Binder changes against a pili assembly chaperone domain

The target is the pili assembly chaperone N-terminal domain-containing protein of Oleomonas cavernae.

Target sequence: MIEPGARRLVRLSLLEAPTDRERVWRVAFRPMVGETSAEGSALKVLVAYNILVIALPPAPRAEVAARRNGRTLFLENHGNSNALLFDGRQCDAAGGNCRELPSRRLYAGNDWRLELPYDTPAEWRVEVAGKILNNRY

Starting binder, a 92-residue minibinder: VVFIEIEFEDDDDDGSLRLIFRFSVNDDDDDRPGTVEVVYGDPKNVNIEIILLFDEETKTLLVRIRVSNADDEDKYNDDDLIEVVLVLNLDD

The predicted pose of the binder on its target:
């Protein structure tokens, strides 16, 4: 960990471009709580930094396979690149009472299981390598 | 080999946060740095996403940088979302 100061530098090395699937790095910085920080105020706002680096392979693609059993949804990404599912929603059979669904970045080779509010189709916007499509499951 | 440097500069009295992104191919190259300045009144969680895509036809690296000030659940609805796209030449 580099000593604290007014300036911080993070250097990451990407040795080779990915060949067949994405590579993912996570780096987090949490402010070090010193005695002065705790002493100065009853409420002190500390800034946390979260860095996500994803290197996509050439010809990135996500293949999100879905299985349904009633209100249970299983998603698997068989592609080589992550799929970001966001703006999810599901409505009842009459098309009303719509519910927001959780967002998830589904990395290549990962799966996601969730319980849905209804047994109707669930919709998300899905971003893969900057392209956004609407998908129903 | 691609190097990513992220420099953080904050001002603890006005909440201004300056992020400087530098990208280079090999240690010897000086590439085009991207500068992202995020100005908050009260920053809490700074989320930085860097997406790299190699374009084989042009031998370039597309860099997409997203900066937001929210926890992960809300980062895509954040009014403070900043996105920068850079294109770097990898052929030396």
């Amino acid at each position: 960990m580099i000593e604290p100061g007014a300036r911080r530098l993070v250097r990451l090395s990407l040795l080779e471009a990915p060949t067949d699937r994405e590579r993912v790095w996570r780096v987090a910085f949490r402010p070090m709580v010193g005695e002065t920080s705790a002493e100065g105020s009853a409420l002190k706002v500390l800034v946390a930094y979260n860095i996500l680096v994803i290197a996509l392979p050439p010809a990135p693609r996500a293949e999100v396979a879905a299985r349904r059993n009633g209100r249970t949804l299983f998603l698997e990404n068989h592609g080589n690149s992550n799929a970001l599912l966001f703006d999810g929603r599901q409505c009842d059979a009459a098309g009303g009472n719509c519910r927001e669904l959780p967002s998830r970045r589904l990395y290549a080779g990962n799966d996601w299981r969730l319980e849905l509010p209804y047994d109707t189709p669930a919709e998300w916007r899905v971003e893969v390598a900057g392209k956004i499509l609407n998908n129903r499951y | 080999v691609v190097f990513i440097e992220i420099e953080f500069e904050d001002d603890d009295d006005d909440g201004s946060l300056r992020l400087i992104f530098r990208f280079s191919v090999n240690d010897d190259d000086d590439d085009r740095p991207g500068t992202v300045e995020v100005v908050y009144g009260d920053p809490k969680n700074v989320n930085i996403e860097i997406i790299l895509l190699f374009d084989e036809e042009t031998k370039t690296l597309l860099v997409r940088i997203r900066v937001s000030n929210a926890d992960d659940e809300d980062k895509y609805n954040d009014d403070d979302l900043i996105e920068v796209v850079l294109v770097l030449n990898l052929d030396d």

All structures and binding effects described here are computed, and none is measured.

1. E7K and Y76D. Binder E7, in strand 1, forms a salt bridge with target R7, while loop residue Y76 rests against target L84 and hydrogen-bonds to R105. The pair is predicted to be strongly deleterious, and the starting design remains the parent. The mutant cannot be placed reliably on the target. Lysine would face a like charge and aspartate lacks the ring that met L84, so either could be responsible.

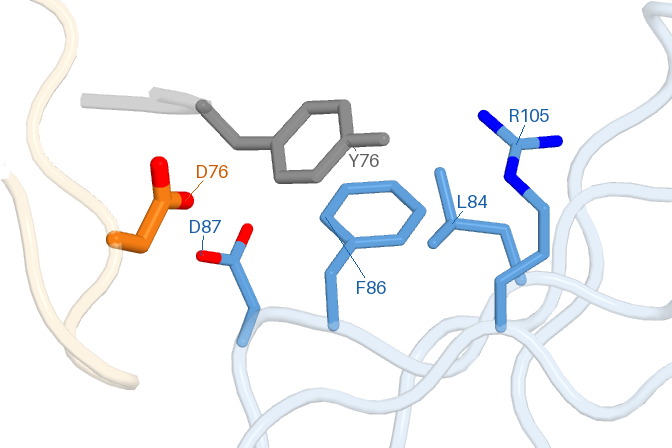
Y76D laid onto the parent's pose near target L84, F86, D87 and R105, with the old side chain gray, the new one orange and target residues blue. Dashes in these pictures mark polar contacts in a single prediction; the text goes by what most predictions agree on, which may be fewer bonds.

2. E5D, I6E and I48M. In strand 1, E5 contacts target L9 and pairs with R11. I6 and strand 4's I48 both touch target I51 and make backbone hydrogen bonds to the target. Together the changes are predicted to destabilize the complex greatly and are dropped. No dependable binding pose emerges. A carboxylate beside hydrophobic I51 is a plausible cause, though it is not tested alone.

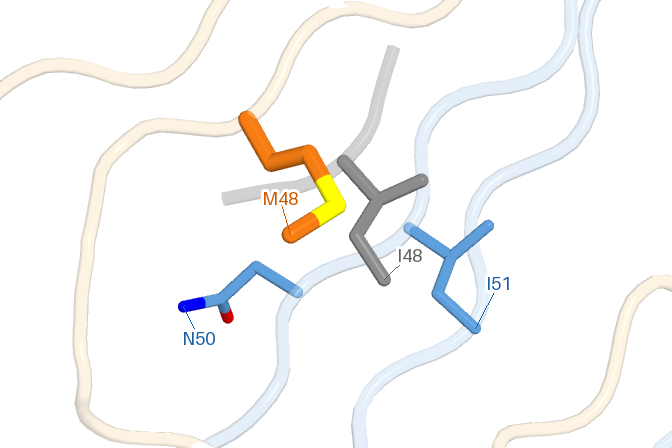
I48M overlaid on the parent's pose, with target N50 and I51.

3. I4L, E5S and E7K. All lie in strand 1, where I4 bonds to the backbone of target L12, and E5 and E7 pair with target R11 and R7. The predicted effect is severely deleterious, so the parent stays. The binding mode becomes uncertain, perhaps because two acids leave an arginine-rich surface and a positive charge arrives.

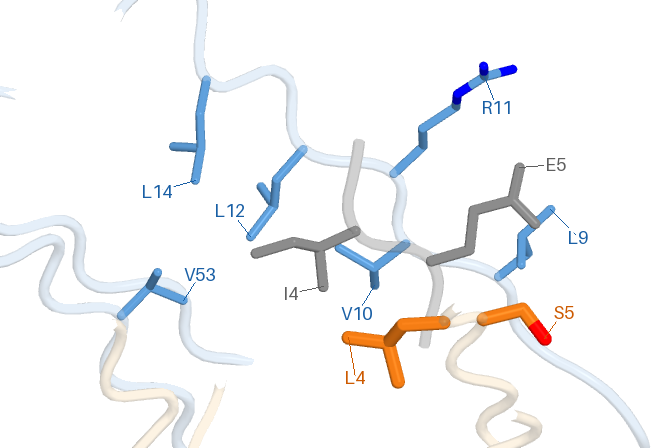
I4L and E5S overlaid on the parent's pose, with target L9, V10, R11, L12, L14 and V53.

4. F54L and R64M. F54, in strand 4, grazes target L56 and P58, and R64, in strand 5, grazes G130. This mutant is predicted to be neutral and is not kept. M64 settles against target A129 and L54 stays peripheral, while contacts with target L9, R11 and L14 drop out elsewhere. Both positions seem to tolerate some variation.

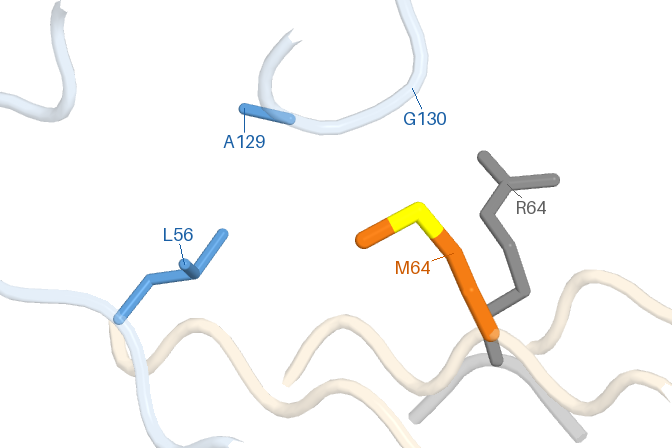
R64M with target L56, A129 and G130.

5. E7Y and L17P. E7 pairs with target R7, and L17, in strand 2, lies against target Y49. A large destabilization of the complex is predicted, leaving the parent in place. There is no trustworthy pose to inspect. Tyrosine cannot form the salt bridge, and proline, which lacks a backbone NH, may disrupt the binder's own sheet.

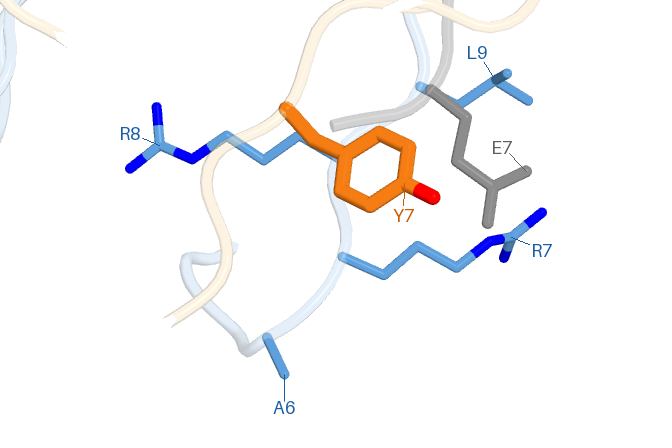
E7Y overlaid on the parent's pose, with target A6, R7, R8 and L9.

6. V2I, I48V and L53H. V2, in strand 1, bonds to the backbone of target L14. In strand 4, I48 touches target I51, and L53 touches L56 and P60. The combination is predicted to be neutral, and the parent is retained. I2 adds side-chain contact with target L14, V48 preserves the old contacts, and H53 adds a hydrogen bond to the target P58 backbone. Binder D27 loses its salt bridge to target R11. Valine probably fits at 48 because, like isoleucine, it is hydrophobic and branched at the beta carbon, a shape that suits strands.

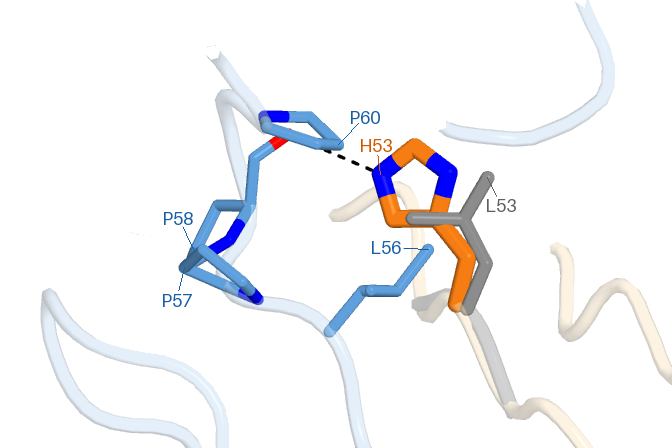
L53H with target L56, P57, P58 and P60.

7. V2S, I4R and D27R. V2 and I4 pair strand 1 with the backbone of target L14 and L12, and loop residue D27 forms a salt bridge with target R11. These changes are predicted to be highly deleterious and are discarded. The model finds no convincing placement. Likely liabilities are the loss of two strand-favoring hydrophobic residues and the arrival of two arginines near target R11.

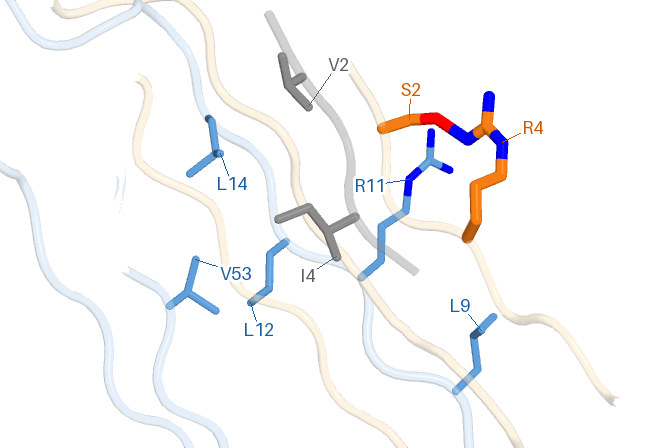
I4R and V2S overlaid on the parent's pose, with target L9, R11, L12, L14 and V53.

8. V1F, L17V and I48S. The terminal V1 touches target L15, L17 touches Y49, and I48 touches I51. The mutant is predicted to destabilize the complex markedly, and the parent stands. Its pose is unresolved. Smaller side chains at 17 and 48 may leave target Y49 and I51 poorly covered.

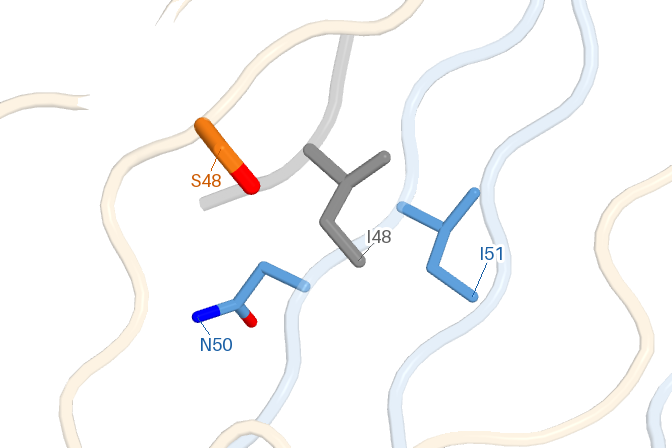
I48S overlaid on the parent's pose, with target N50 and I51.

9. E5D, D10E and N47Y. E5 contacts target L9 and R11. D10, in strand 1, only brushes target A6, and N47, in strand 4, brushes N50. The set is predicted to be beneficial and becomes the parent. D5 keeps the R11 salt bridge, E10 lies lightly against target V47, and Y47 covers target N50 and L52. Binder E73 gains a salt bridge to target R26 and hydrogen bonds to R105 and Y107, while two nonpolar contacts are lost elsewhere. The broad tyrosine ring and the newly engaged loop may both help. E5D evidently can be tolerated, which points to the other changes in mutant 2.

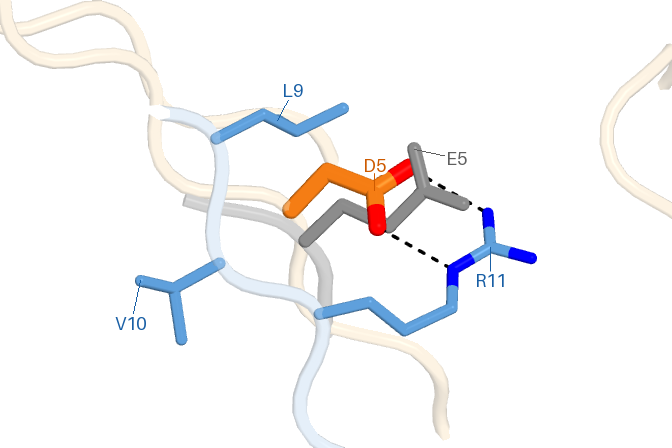
E5D with target L9, V10 and R11.

10. I6F, F8M and E9A. In strand 1, I6 bonds to the backbone of target V10, F8 sits among target R8, V10, F29 and Y49, and E9 touches R7. The prediction is deleterious, so mutant 9 remains the parent. F6 reaches target F29 and I51, and A9 still touches R7. M8 meets target I2 and Y49 but gives up the side-chain contacts with R8, V10 and F29. A flexible methionine may fill this site less well than a flat ring.

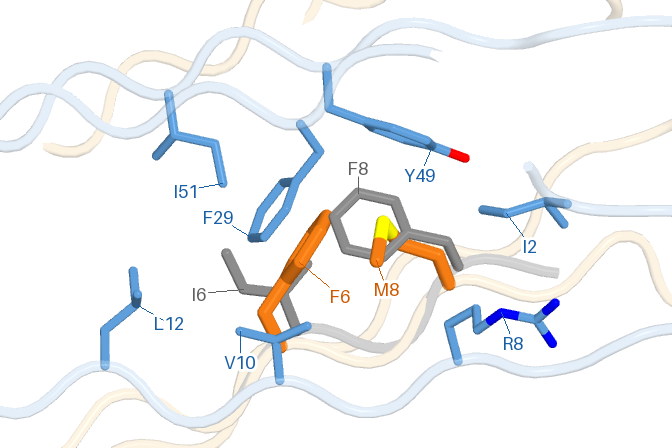
F8M and I6F with target I2, R8, V10, L12, F29, Y49 and I51.

11. E7P and L52I. In this parent E7 touches target L9, and L52, in strand 4, bonds to the backbone of target I54 and L56. The two are predicted to destabilize the complex severely and are not adopted. No reliable pose results. Proline within strand 1 is the likelier culprit, since it could distort the pairing on either side.

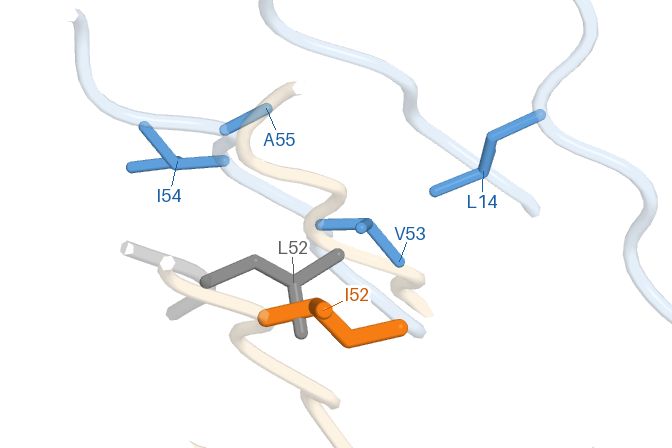
L52I overlaid on the parent's pose, with target L14, V53, I54 and A55.

12. V2I, I48Y and Y76E. V2 contacts target L14, I48 contacts I51, and Y76 lies against L84 and F86. A strongly deleterious effect is predicted, and the parent is unchanged. The mutant's position on the target is uncertain. V2I was tolerated in mutant 6, so suspicion falls on crowding by tyrosine at 48 or on a charge replacing the ring at 76.

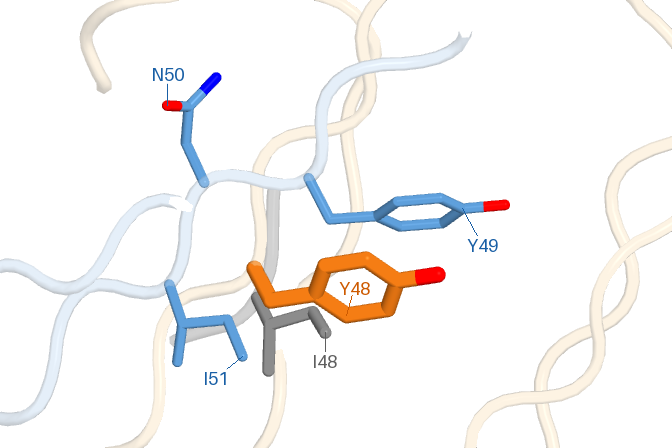
I48Y with target Y49, N50 and I51.

13. V1G and D12E. V1 touches target L15, whereas loop residue D12 has no lasting target contact. This pair is predicted to stabilize the complex and is carried forward. The longer E12 reaches target P4, and G1 only skims target L14 and L15. Binder F3 and E9 lose contact with target R11 and R7, respectively. The contacts do not clearly explain the gain.

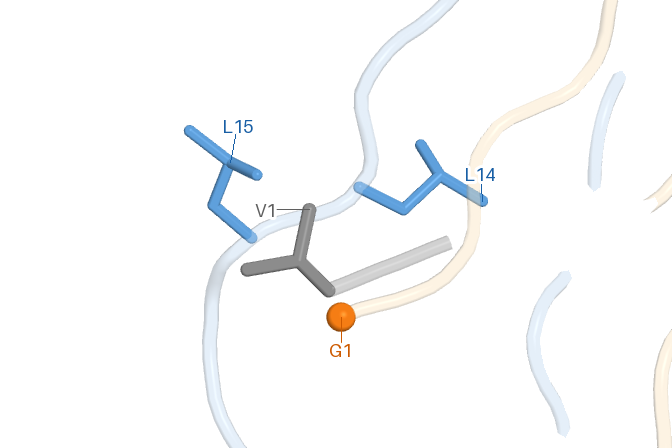
V1G with target L14 and L15.

14. V2I and F3I. In strand 1, V2 contacts target L14, and F3 lies over S13 and L15. The mutant is predicted to be beneficial and takes over as parent. I2 keeps both backbone and side-chain contacts with L14, while I3 leans toward target R11. Isoleucine's preference for strands may steady this end of the pairing, though the two changes cannot be separated.

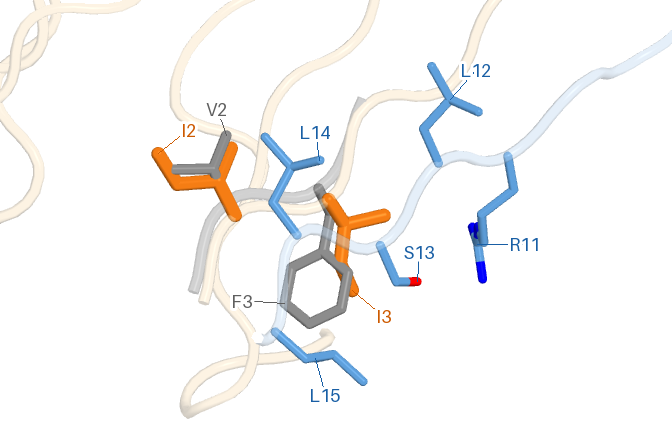
V2I and F3I with target R11, L12, S13, L14 and L15.

15. D5P and L53M. D5 touches target L9 and forms the R11 salt bridge, and L53 touches target L56 and P60. The changes are predicted to be very deleterious, so mutant 14 stays. M53 retains both contacts, but P5 loses the salt bridge and makes only glancing contact. Binder I3, I6 and F8 each lose a contact too, suggesting that proline disturbs much of strand 1.

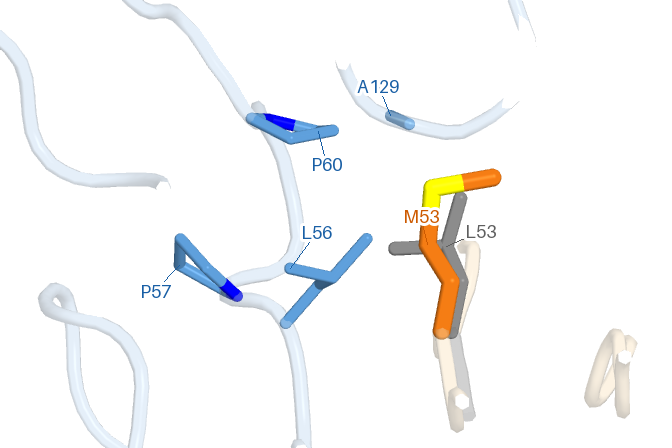
L53M with target L56, P57, P60 and A129.

16. E12I, R32G and R64I. E12 has no persistent target contact in this parent, loop residue R32 sits near the like charge of target R11, and R64 grazes G130. Predicted to stabilize the complex, all three are carried forward. I12 lightly meets target P4, I64 skims E127 and G130, and G32 makes no steady contact. Binder D74 gains a salt bridge with target R26, and nearby contacts shift. Relief of repulsion at R11 is a reasonable, though unisolated, explanation.

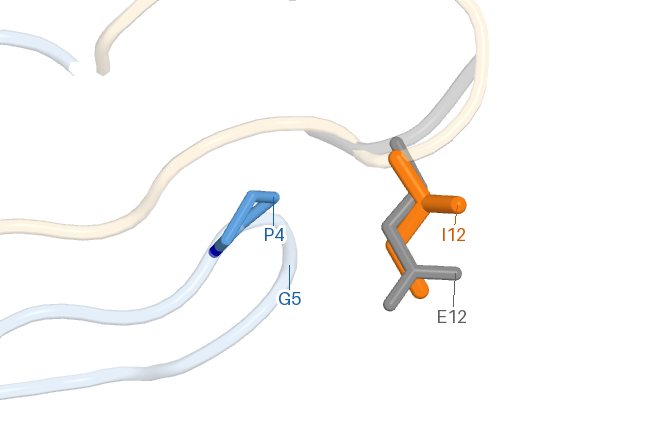
E12I with target P4 and G5.

17. I4V, F8Y and Y76T. I4 bonds to the backbone of target L12, F8 nestles among V10, F29 and Y49, and Y76 touches L84. The complex is predicted to be greatly destabilized, and the parent is kept. No credible pose is obtained. The added hydroxyl at 8 may fit poorly among nonpolar groups, and smaller residues at 4 and 76 could also cost packing.

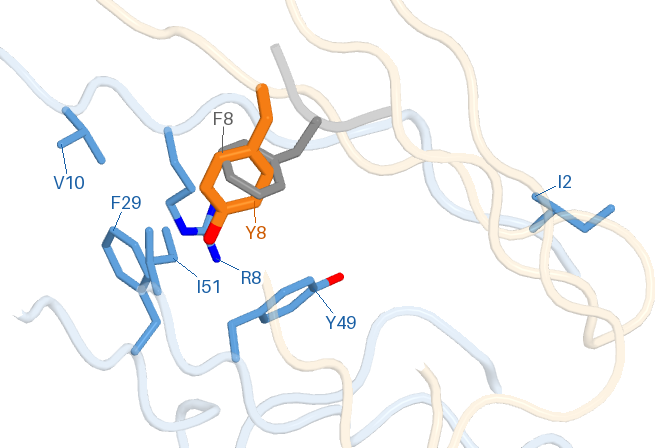
F8Y overlaid on the parent's pose, with target I2, R8, V10, F29, Y49 and I51.

18. N45G and L53H. In strand 4, N45 brushes target A48, and L53 contacts L56 and P60. This mutant is predicted to be strongly deleterious and is set aside. H53 again bonds to the target P58 backbone, and G45 grazes target V47 and A48. However, binder K44, E10 and E73 lose hydrogen bonds to target A48, Y49 and R26, respectively. Since L53H was tolerated in mutant 6, on a different parent, a flexible glycine loosening the start of strand 4 is the likelier cause.

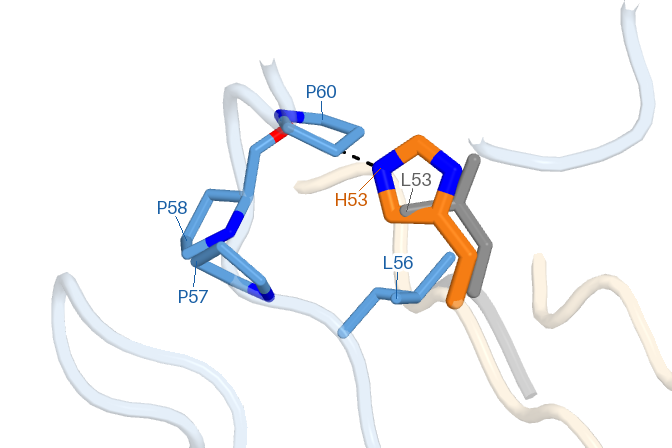
L53H with target L56, P57, P58 and P60.

The best design is mutant 16, predicted to form a much more stable complex than the starting binder. It carries V1G, V2I, F3I, E5D, D10E, D12I, R32G, N47Y and R64I.

Final sequence: GIIIDIEFEEDIDDGSLRLIFRFSVNDDDDDGPGTVEVVYGDPKNVYIEIILLFDEETKTLLVIIRVSNADDEDKYNDDDLIEVVLVLNLDD

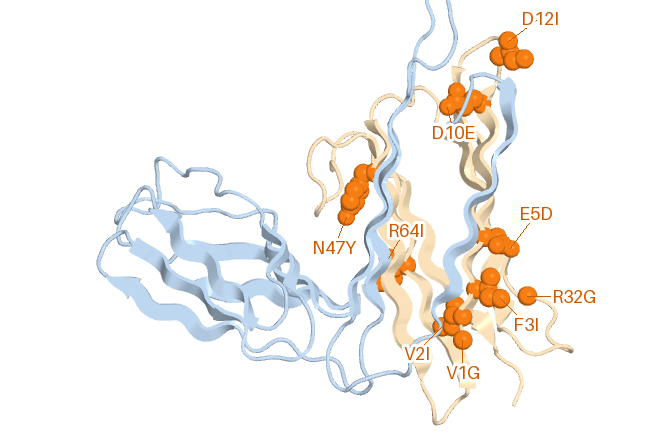
The final complex, with the target pale blue, the binder pale orange and side chains that differ from the start as orange spheres.

The predictions favor a binder that pairs two strands with the target's backbone: binder positions 2, 4, 6, 8 and 10 along target L14 to A6, and positions 44, 46, 48, 50 and 52 along target A48 to L56. Most of these carry hydrophobic side chains. The preferred choices include isoleucine at 2, 4 and 6, isoleucine or valine at 48 beside target I51, and phenylalanine at 8 among target V10, F29 and Y49. Binder L17, Y47 and Y76 cover target Y49, L52 and L84, respectively.

Around this core, the models favor acids facing the target's arginines: binder D5 with R11, E7 with R7, E49 with R105 and D74 with R26. They disfavor positive charge near target R7 and R11, proline within the strands, glycine at 45, polar or bulky residues at 48, and loss of the rings at 8 and 76. Every mutant combines several changes, so each single-position preference remains an inference.